# Shaping a minibinder for the human U11/U12 snRNP 25 kDa protein

The target is the human U11/U12 small nuclear ribonucleoprotein 25 kDa protein, a component of the minor spliceosome. The site lies near the start of its chain, across two helices and the loop between them.

Target sequence: MDVFQEGLAMVVQDPLLCDLPIQVTLEEVNSQIALEYGQAMTVRVCKMDGEVMPVVVVQSATVLDLKKAIQRYVQLKQEREGGIQHISWSYVWRTYHLTSAGEKLTEDRKKLRDYGIRNRDEVSFIKKLRQK

Starting 65-residue binder: GPHHGSMSEAEKARTILLLEAARFRLERLERRLEAEPSPESEEELAVVRQKMRRIRRLLREVRAQ

Modelled complex:
Amino acid sequence: MDVFQEGLAMVVQDPLLCDLPIQVTLEEVNSQIALEYGQAMTVRVCKMDGEVMPVVVVQSATVLDLKKAIQRYVQLKQEREGGIQHISWSYVWRTYHLTSAGEKLTEDRKKLRDYGIRNRDEVSFIKKLRQK
Amino acid sequence: GPHHGSMSEAEKARTILLLEAARFRLERLERRLEAEPSPESEEELAVVRQKMRRIRRLLREVRAQ
């Protein structure tokens, strides 16, 4: 067995380690470190189809920072799952608000904590209403 | 099968990242166990340290590939 397979087997078979992603990225490692040191939080971003995306941001993150983190999360997921869908994020952010606890997150520069959003809180998408 | 440097280098990079994430998690656990000594934590600490030694060996070997 080569050393690469030995390393994978050690992680996969160990109850302390087996939940680590096999195809980890540097960003994911840095995010895990930031979470462990209390410098980051996980926001549970709920899509309309019921899928929940555990998106990591720094504790001081703004709504804009969350939007950027959502975009990075979706891109990585698509690359891993073989998707080639091109998403217009400008269309998404013109079409939808993010919401939490019934409050729309309309101020991009406002901190998530100032909306009361904390670790493991839910944020969802809601379609904007067209006037008339 | 065909194992060229570019495929081996990608596998090497992924393996290093995975093992470094594992090492970091175990180092956090080690610090917690050292901060609150007990007979139970002493046993757990020995296990964690053995696993960290194995990870360090694997990292050396992977980097040498």
């Amino acid at each position: 067995m080569d050393v690469f397979q030995e390393g994978l087997a050690m992680v996969v078979q160990d109850p302390l380690l087996c939940d680590l992603p096999i195809q980890v990225t540097l960003e994911e490692v840095n995010s895990q470190i930031a979470l462990e040191y209390g410098q980051a939080m996980t926001v549970r971003v709920c899509k309309m189809d019921g899928e929940v995306m555990p998106v990591v941001v720094v504790q001081s993150a703004t709504v804009l920072d969350l939007k950027k983190a959502i975009q990075r999360y979706v891109q990585l997921k698509q690359e891993r799952e073989g998707g080639i869908q091109h998403i217009s994020w400008s269309y998404v952010w013109r079409t939808y608000h993010l919401t939490s606890a019934g409050e729309k997150l309309t101020e991009d520069r406002k901190k998530l904590r100032d909306y009361g959003i904390r670790n493991r809180d839910e944020v969802s998408f809601i379609k904007k209403l067209r006037q008339k | 099968g065909p194992h060229h440097g570019s495929m081996s280098e990608a596998e090497k990079a992924r393996t290093i990242l995975l093992l470094e994430a594992a090492r970091f998690r175990l180092e956090r656990l080690e610090r917690r166990l050292e901060a609150e000594p007990s007979p139970e934590s002493e046993e757990e600490l020995a296990v964690v340290r053995q696993k960290m030694r194995r990870i360090r060996r694997l990292l050396r070997e992977v980097r040498a590939q």

All structures and binding effects described here are computed, and none has been measured. Each variant makes one or more replacements in the binder and is compared with the best design so far, from which it is built.

## 1. What does H4L do?

Binder H4 sits in a loop, with no lasting target contact. The replacement is predicted to be advantageous and is kept. Leucine finds no steady partner either, so the contacts leave the gain unexplained.

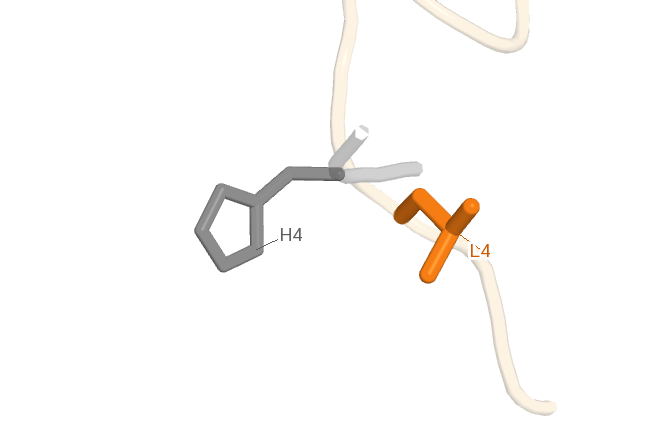
H4L, with the old side chain gray, the new one orange, and no target residue (blue in other close-ups) near enough to draw. Dashes in these pictures mark polar contacts in a single prediction; the discussion ignores those that don't recur across predictions.

## 2. How does A13Y fare?

A13, in the binder's first helix, rests against target V29 and Q32. Tyrosine is expected to reduce affinity and is dropped. The binder can no longer be placed reliably, perhaps because the ring lacks room.

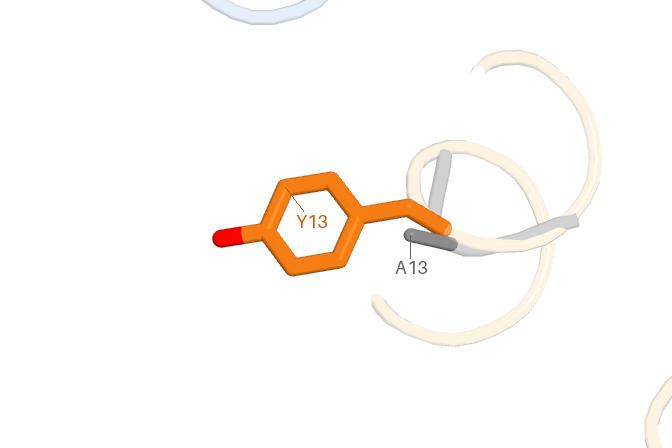
A13Y, with no target residue close enough to show.

## 3. What follows from T15W?

Binder T15, on the same helix, touches target F4. This variant is predicted to be severely damaging, so threonine stays. No trustworthy arrangement emerges, and tryptophan may simply be too large here.

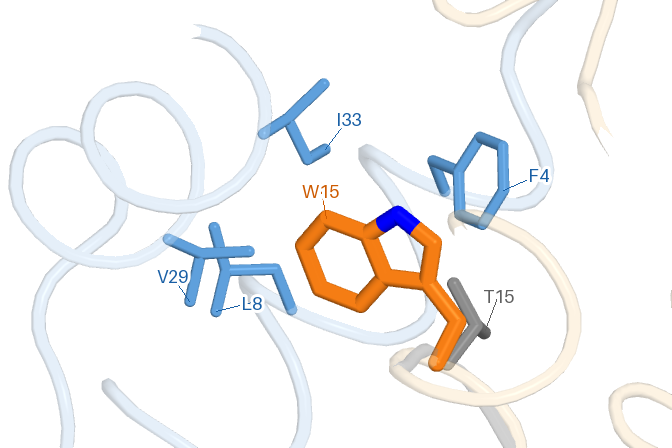
T15W with target F4, L8, V29 and I33.

## 4. What about A13F?

Phenylalanine replaces the binder alanine beside target V29 and Q32. It is computed to be unfavorable and is discarded. The binding geometry is uncertain, as with tyrosine, suggesting that aromatic rings fit this position poorly.

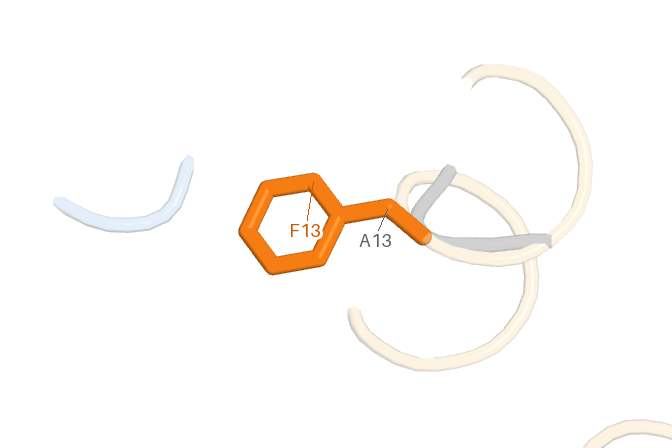
A13F, with no target residue within drawing range.

## 5. How does R14Q affect binding?

R14, in the binder's first helix, lies against V24 in the target loop. Glutamine is expected to enhance affinity and is carried forward.

It hydrogen-bonds to the backbone of target I22 and V24 and touches Q23. Loops often leave backbone groups available, and a short, neutral amide probably pairs with these better than arginine does.

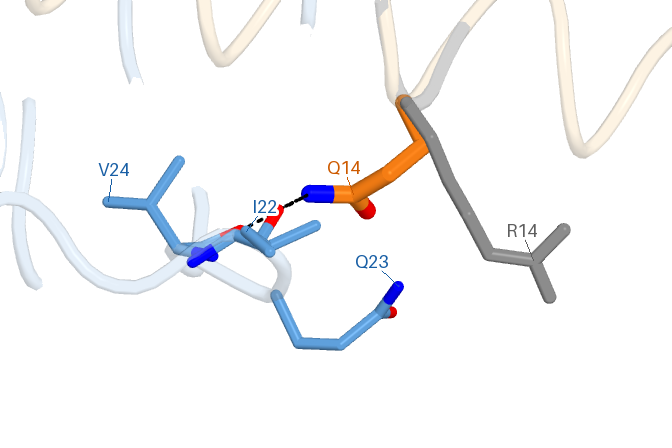
R14Q with target I22, Q23 and V24.

## 6. Does M7W make a difference?

Binder loop residue M7 leans on target F4. Tryptophan is predicted to be tolerated, with essentially no change, and is not adopted. It meets the same phenylalanine, apparently gaining little from its larger surface.

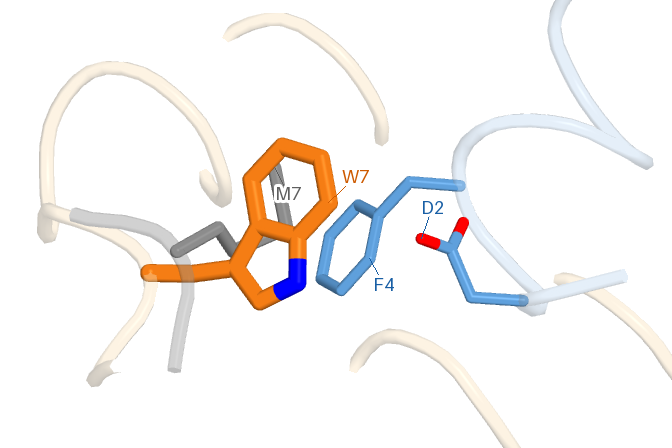
M7W with target D2 and F4.

## 7. What do L18Y, F24V and L29I do together?

Along the first helix, binder L18 touches target V11, I22 and V24; binder F24 meets target Q32, I33 and E36; and binder L29 meets target L16. The combination is predicted to be slightly helpful, and all three are kept.

Tyrosine retains leucine's partners and adds target L8, V12, L20 and P21. Valine keeps only target I33, while isoleucine stays on L16. The ring plausibly fills the hydrophobic space between helix and loop, but its contribution is not isolated.

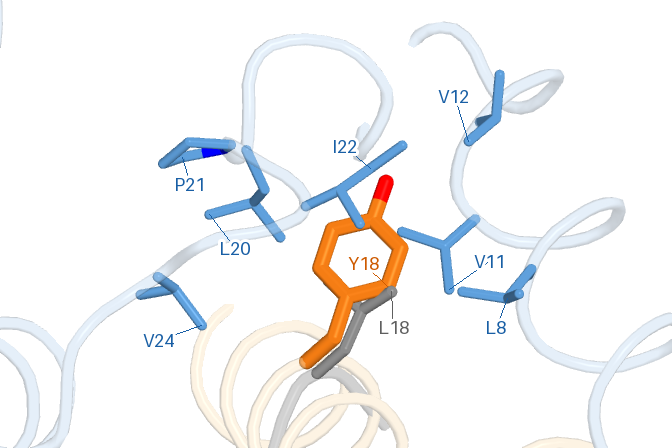
L18Y among target L8, V11, V12, L20, P21, I22 and V24.

## 8. What comes of M7V, Y18M and L19S?

Binder M7 touches target F4, binder Y18 spans the helix and loop, and binder L19 covers target G7. This variant is computed to be strongly unfavorable and is set aside.

Valine still meets target F4, but methionine reaches only G7, L8 and V11, and serine has no stable partner. Reduced hydrophobic coverage is a likely cause.

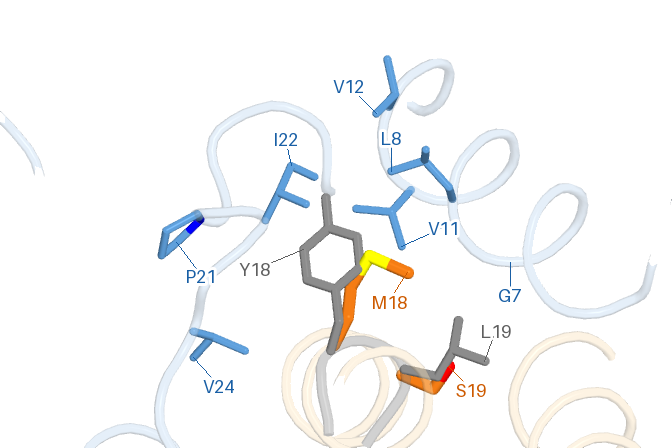
Y18M and L19S with target G7, L8, V11, V12, P21, I22 and V24.

## 9. How do A13E, Y18L and A22L combine?

Binder A13 now lacks a steady contact, Y18 has its broad patch, and A22 touches target V11 and L17. The replacements are expected to reduce affinity sharply, and none is kept. Without a dependable model of the complex, the added charge, lost ring and extra bulk all remain possible causes.

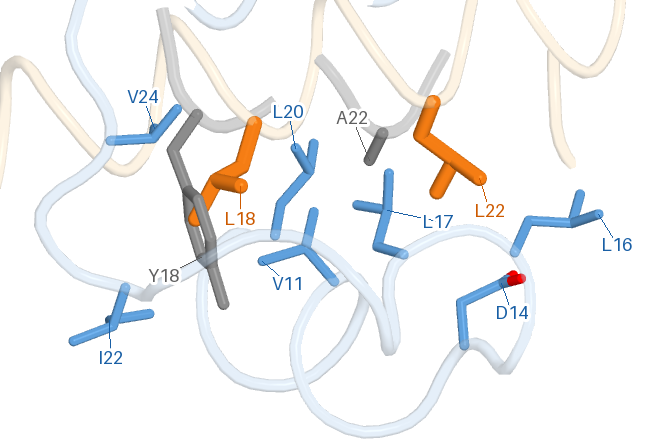
Y18L and A22L with target V11, D14, L16, L17, L20, I22 and V24.

## 10. Does V24I matter?

Binder V24 rests on target I33. Isoleucine is predicted to be harmless but no improvement, so valine stays. The side chain keeps the same partner, and its extra carbon seems to add little.

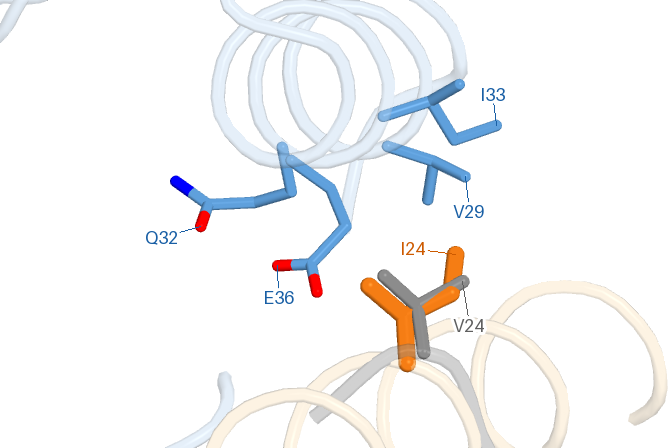
V24I with target V29, Q32, I33 and E36.

## 11. What happens with A21L?

A21, in the binder's first helix, faces target V24. Leucine is predicted to be harmful, and this variant is passed over.

It adds target L20, P21 and Q32, but binder L17 loses target V24, T25 and L26. In this sequence context, the bulk may disturb neighboring packing.

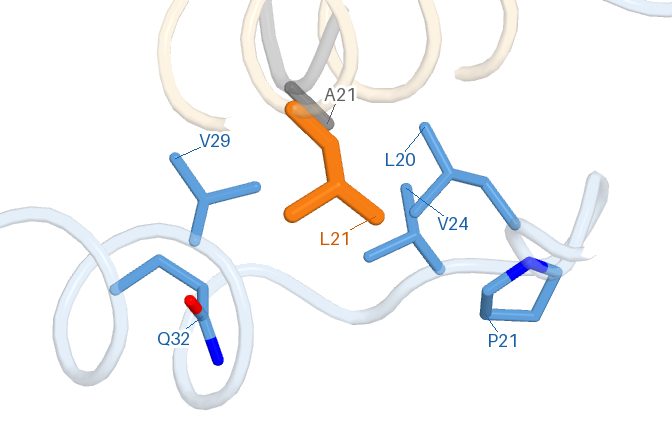
A21L with target L20, P21, V24, V29 and Q32.

## 12. What if P2L and K12R accompany A21L?

Binder P2 has no regular partner, while binder K12 and A21 touch target F4 and V24, respectively. A large reduction in affinity is expected, so the best design so far stands.

Binder L21 packs as in the previous variant, and neither L2 nor R12 holds a target contact. The added replacements appear to deepen the loss, though their shares cannot be separated.

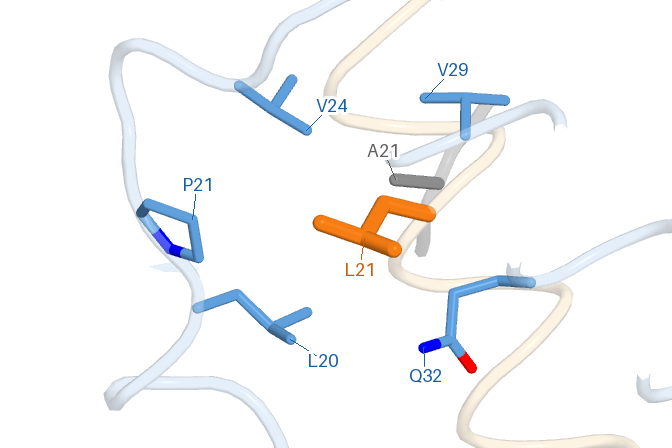
A21L in this combination, beside target L20, P21, V24, V29 and Q32.

## 13. Where do Y18W, K51H and R54K lead?

Binder Y18 occupies the hydrophobic patch. On the binder's second helix, K51 and R54 form salt bridges with target D14 and E6, respectively, and both touch M10. The set is computed to be unfavorable and is dropped.

Tryptophan packs widely and hydrogen-bonds to the backbone of target L20 and P21. Histidine hydrogen-bonds to target D14, and lysine meets V11. Both salt bridges disappear, which may outweigh these gains.

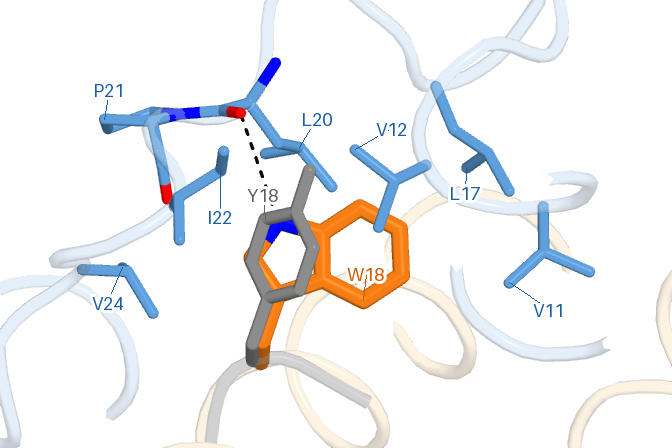
Y18W with target V11, V12, L17, L20, P21, I22 and V24.

## 14. What is the effect of R54L?

Binder R54 pairs with target E6 and lies against M10. The replacement is predicted to be damaging, and this variant is not retained. Leucine contacts target M10 and V11, but in this background the packing apparently fails to repay the lost salt bridge.

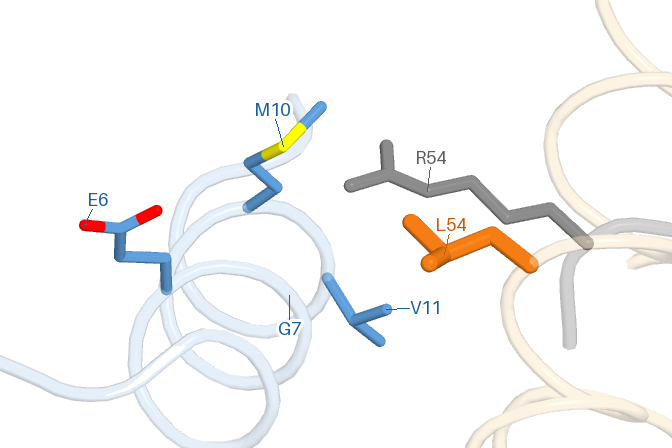
R54L with target E6, G7, M10 and V11.

## 15. How do Y18M, A22M and K51H fare?

Binder Y18 covers the hydrophobic patch, binder A22 touches target V11 and L17, and binder K51 pairs with target D14. Together the replacements are expected to reduce affinity, and they are left behind.

Both methionines find hydrophobic partners, and histidine hydrogen-bonds to target D14. However, the binder shifts and its Q14 loses the backbone bond to target I22, possibly contributing to the decline.

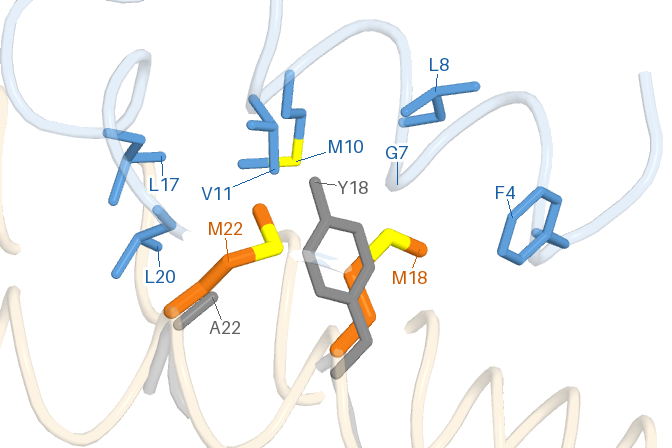
Y18M and A22M with target F4, G7, L8, M10, V11, L17 and L20.

## 16. What does R25L change?

From the first helix, binder R25 forms a salt bridge with target D19, hydrogen-bonds to the L16 backbone, and lies along L17 and L20. Leucine is predicted to be harmful, so arginine remains.

Only the packing against target L17 and L20 survives. Arginine probably suits this loop because it offers both a greasy stem and a charged tip.

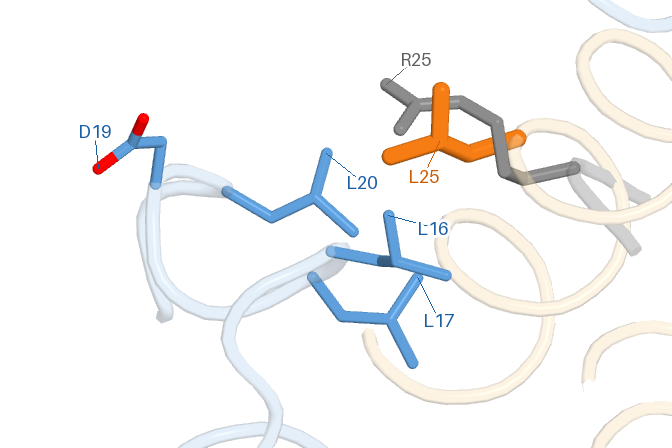
R25L with target L16, L17, D19 and L20.

## 17. What results from A21L, V24I and R54L?

Binder A21 touches target V24, binder V24 touches target I33, and binder R54 engages target E6 and M10. The trio is computed to be favorable and becomes the best design so far.

Binder L21 now meets target L20, P21 and V24; binder I24 meets target Q32 and E36; and binder L54 meets target M10 and V11. None is predicted to help alone. Perhaps together they let the helices settle differently, but the contacts do not establish why.

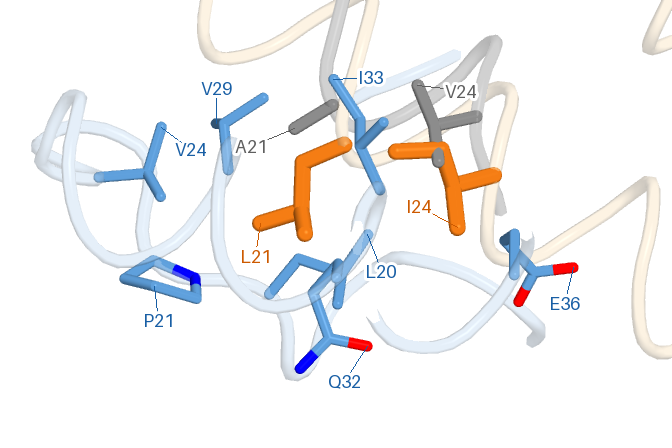
A21L and V24I with target L20, P21, V24, V29, Q32, I33 and E36.

## 18. What do I24H, I29W and E61L bring?

Binder I24 contacts target Q32 and E36, binder I29 contacts target L16, and second-helix binder E61 contacts target F4. The variant is predicted to be highly damaging and is discarded.

Histidine hydrogen-bonds to target E36 and touches Y37, while the other positions keep their partners. Binder Q14 loses its backbone bonds to target I22 and V24, a plausible source of the loss.

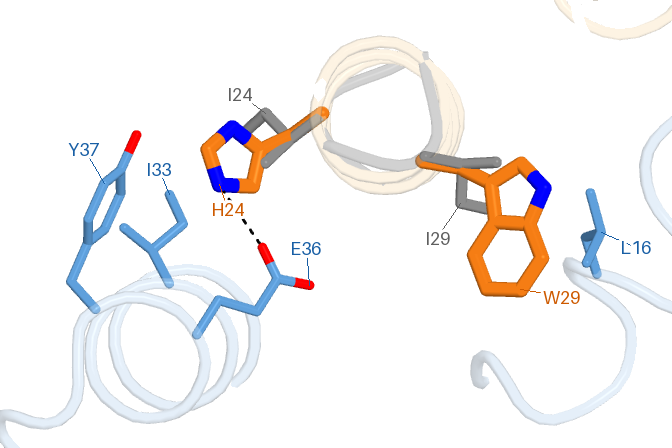
I24H and I29W with target L16, I33, E36 and Y37.

## 19. How does K51H behave alone?

Binder K51 makes a salt bridge with target D14. Histidine is expected to reduce affinity, so lysine stays. A hydrogen bond to target D14 forms instead, but a mostly neutral histidine is probably a poorer match for aspartate.

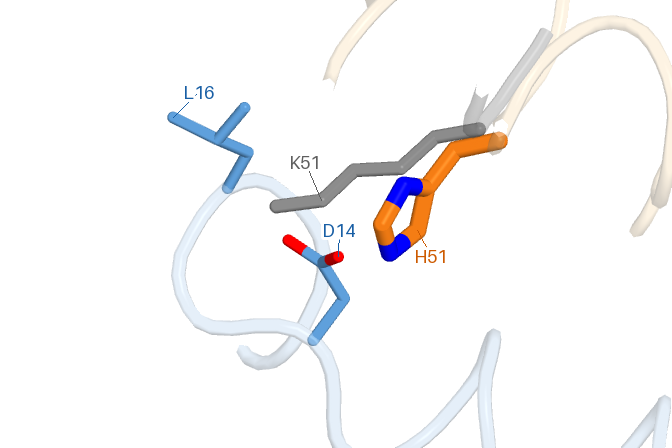
K51H with target D14 and L16.

## The best design overall

Variant 17 is the best overall, carrying H4L, R14Q, L18Y, A21L, F24I, L29I and R54L. It is predicted to be far more favorable than the start, and its interface is modelled with confidence.

Final sequence: GPHLGSMSEAEKAQTILYLELARIRLERIERRLEAEPSPESEEELAVVRQKMRLIRRLLREVRAQ

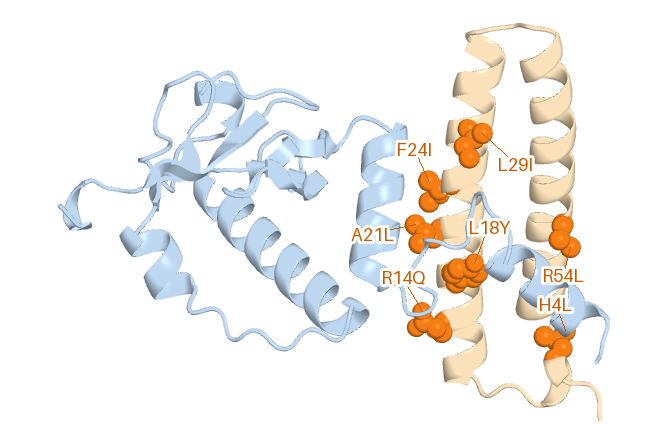
The final complex, with the target pale blue, the binder pale orange, and side chains that differ from the start as orange spheres.

## What this target wants from a binder

The predictions favor a hydrophobic center on the binder's first helix. Tyrosine at binder position 18 spans target L8, V11, V12, P21 and I22, although it is only ever varied alongside other positions. Aliphatic binder residues 22, 26 and 29 cover target L16 and L17, while binder L58 and V62 cover target F4. Leucines at binder positions 21 and 54 are favored as a set with isoleucine at 24, but not singly.

Around that center, they favor specific polar partners: glutamine at binder 14 for the target's I22 and V24 backbone, arginine at binder 25 for target D19 and the L16 backbone, and lysine at binder 51 for target D14. Binder R28 and R31 also pair with target E36 in the model.

They argue against aromatic rings at binder 13, tryptophan at 15, giving up the charge at 25 or 51, and combinations that remove binder Y18 or pull Q14 off the target loop.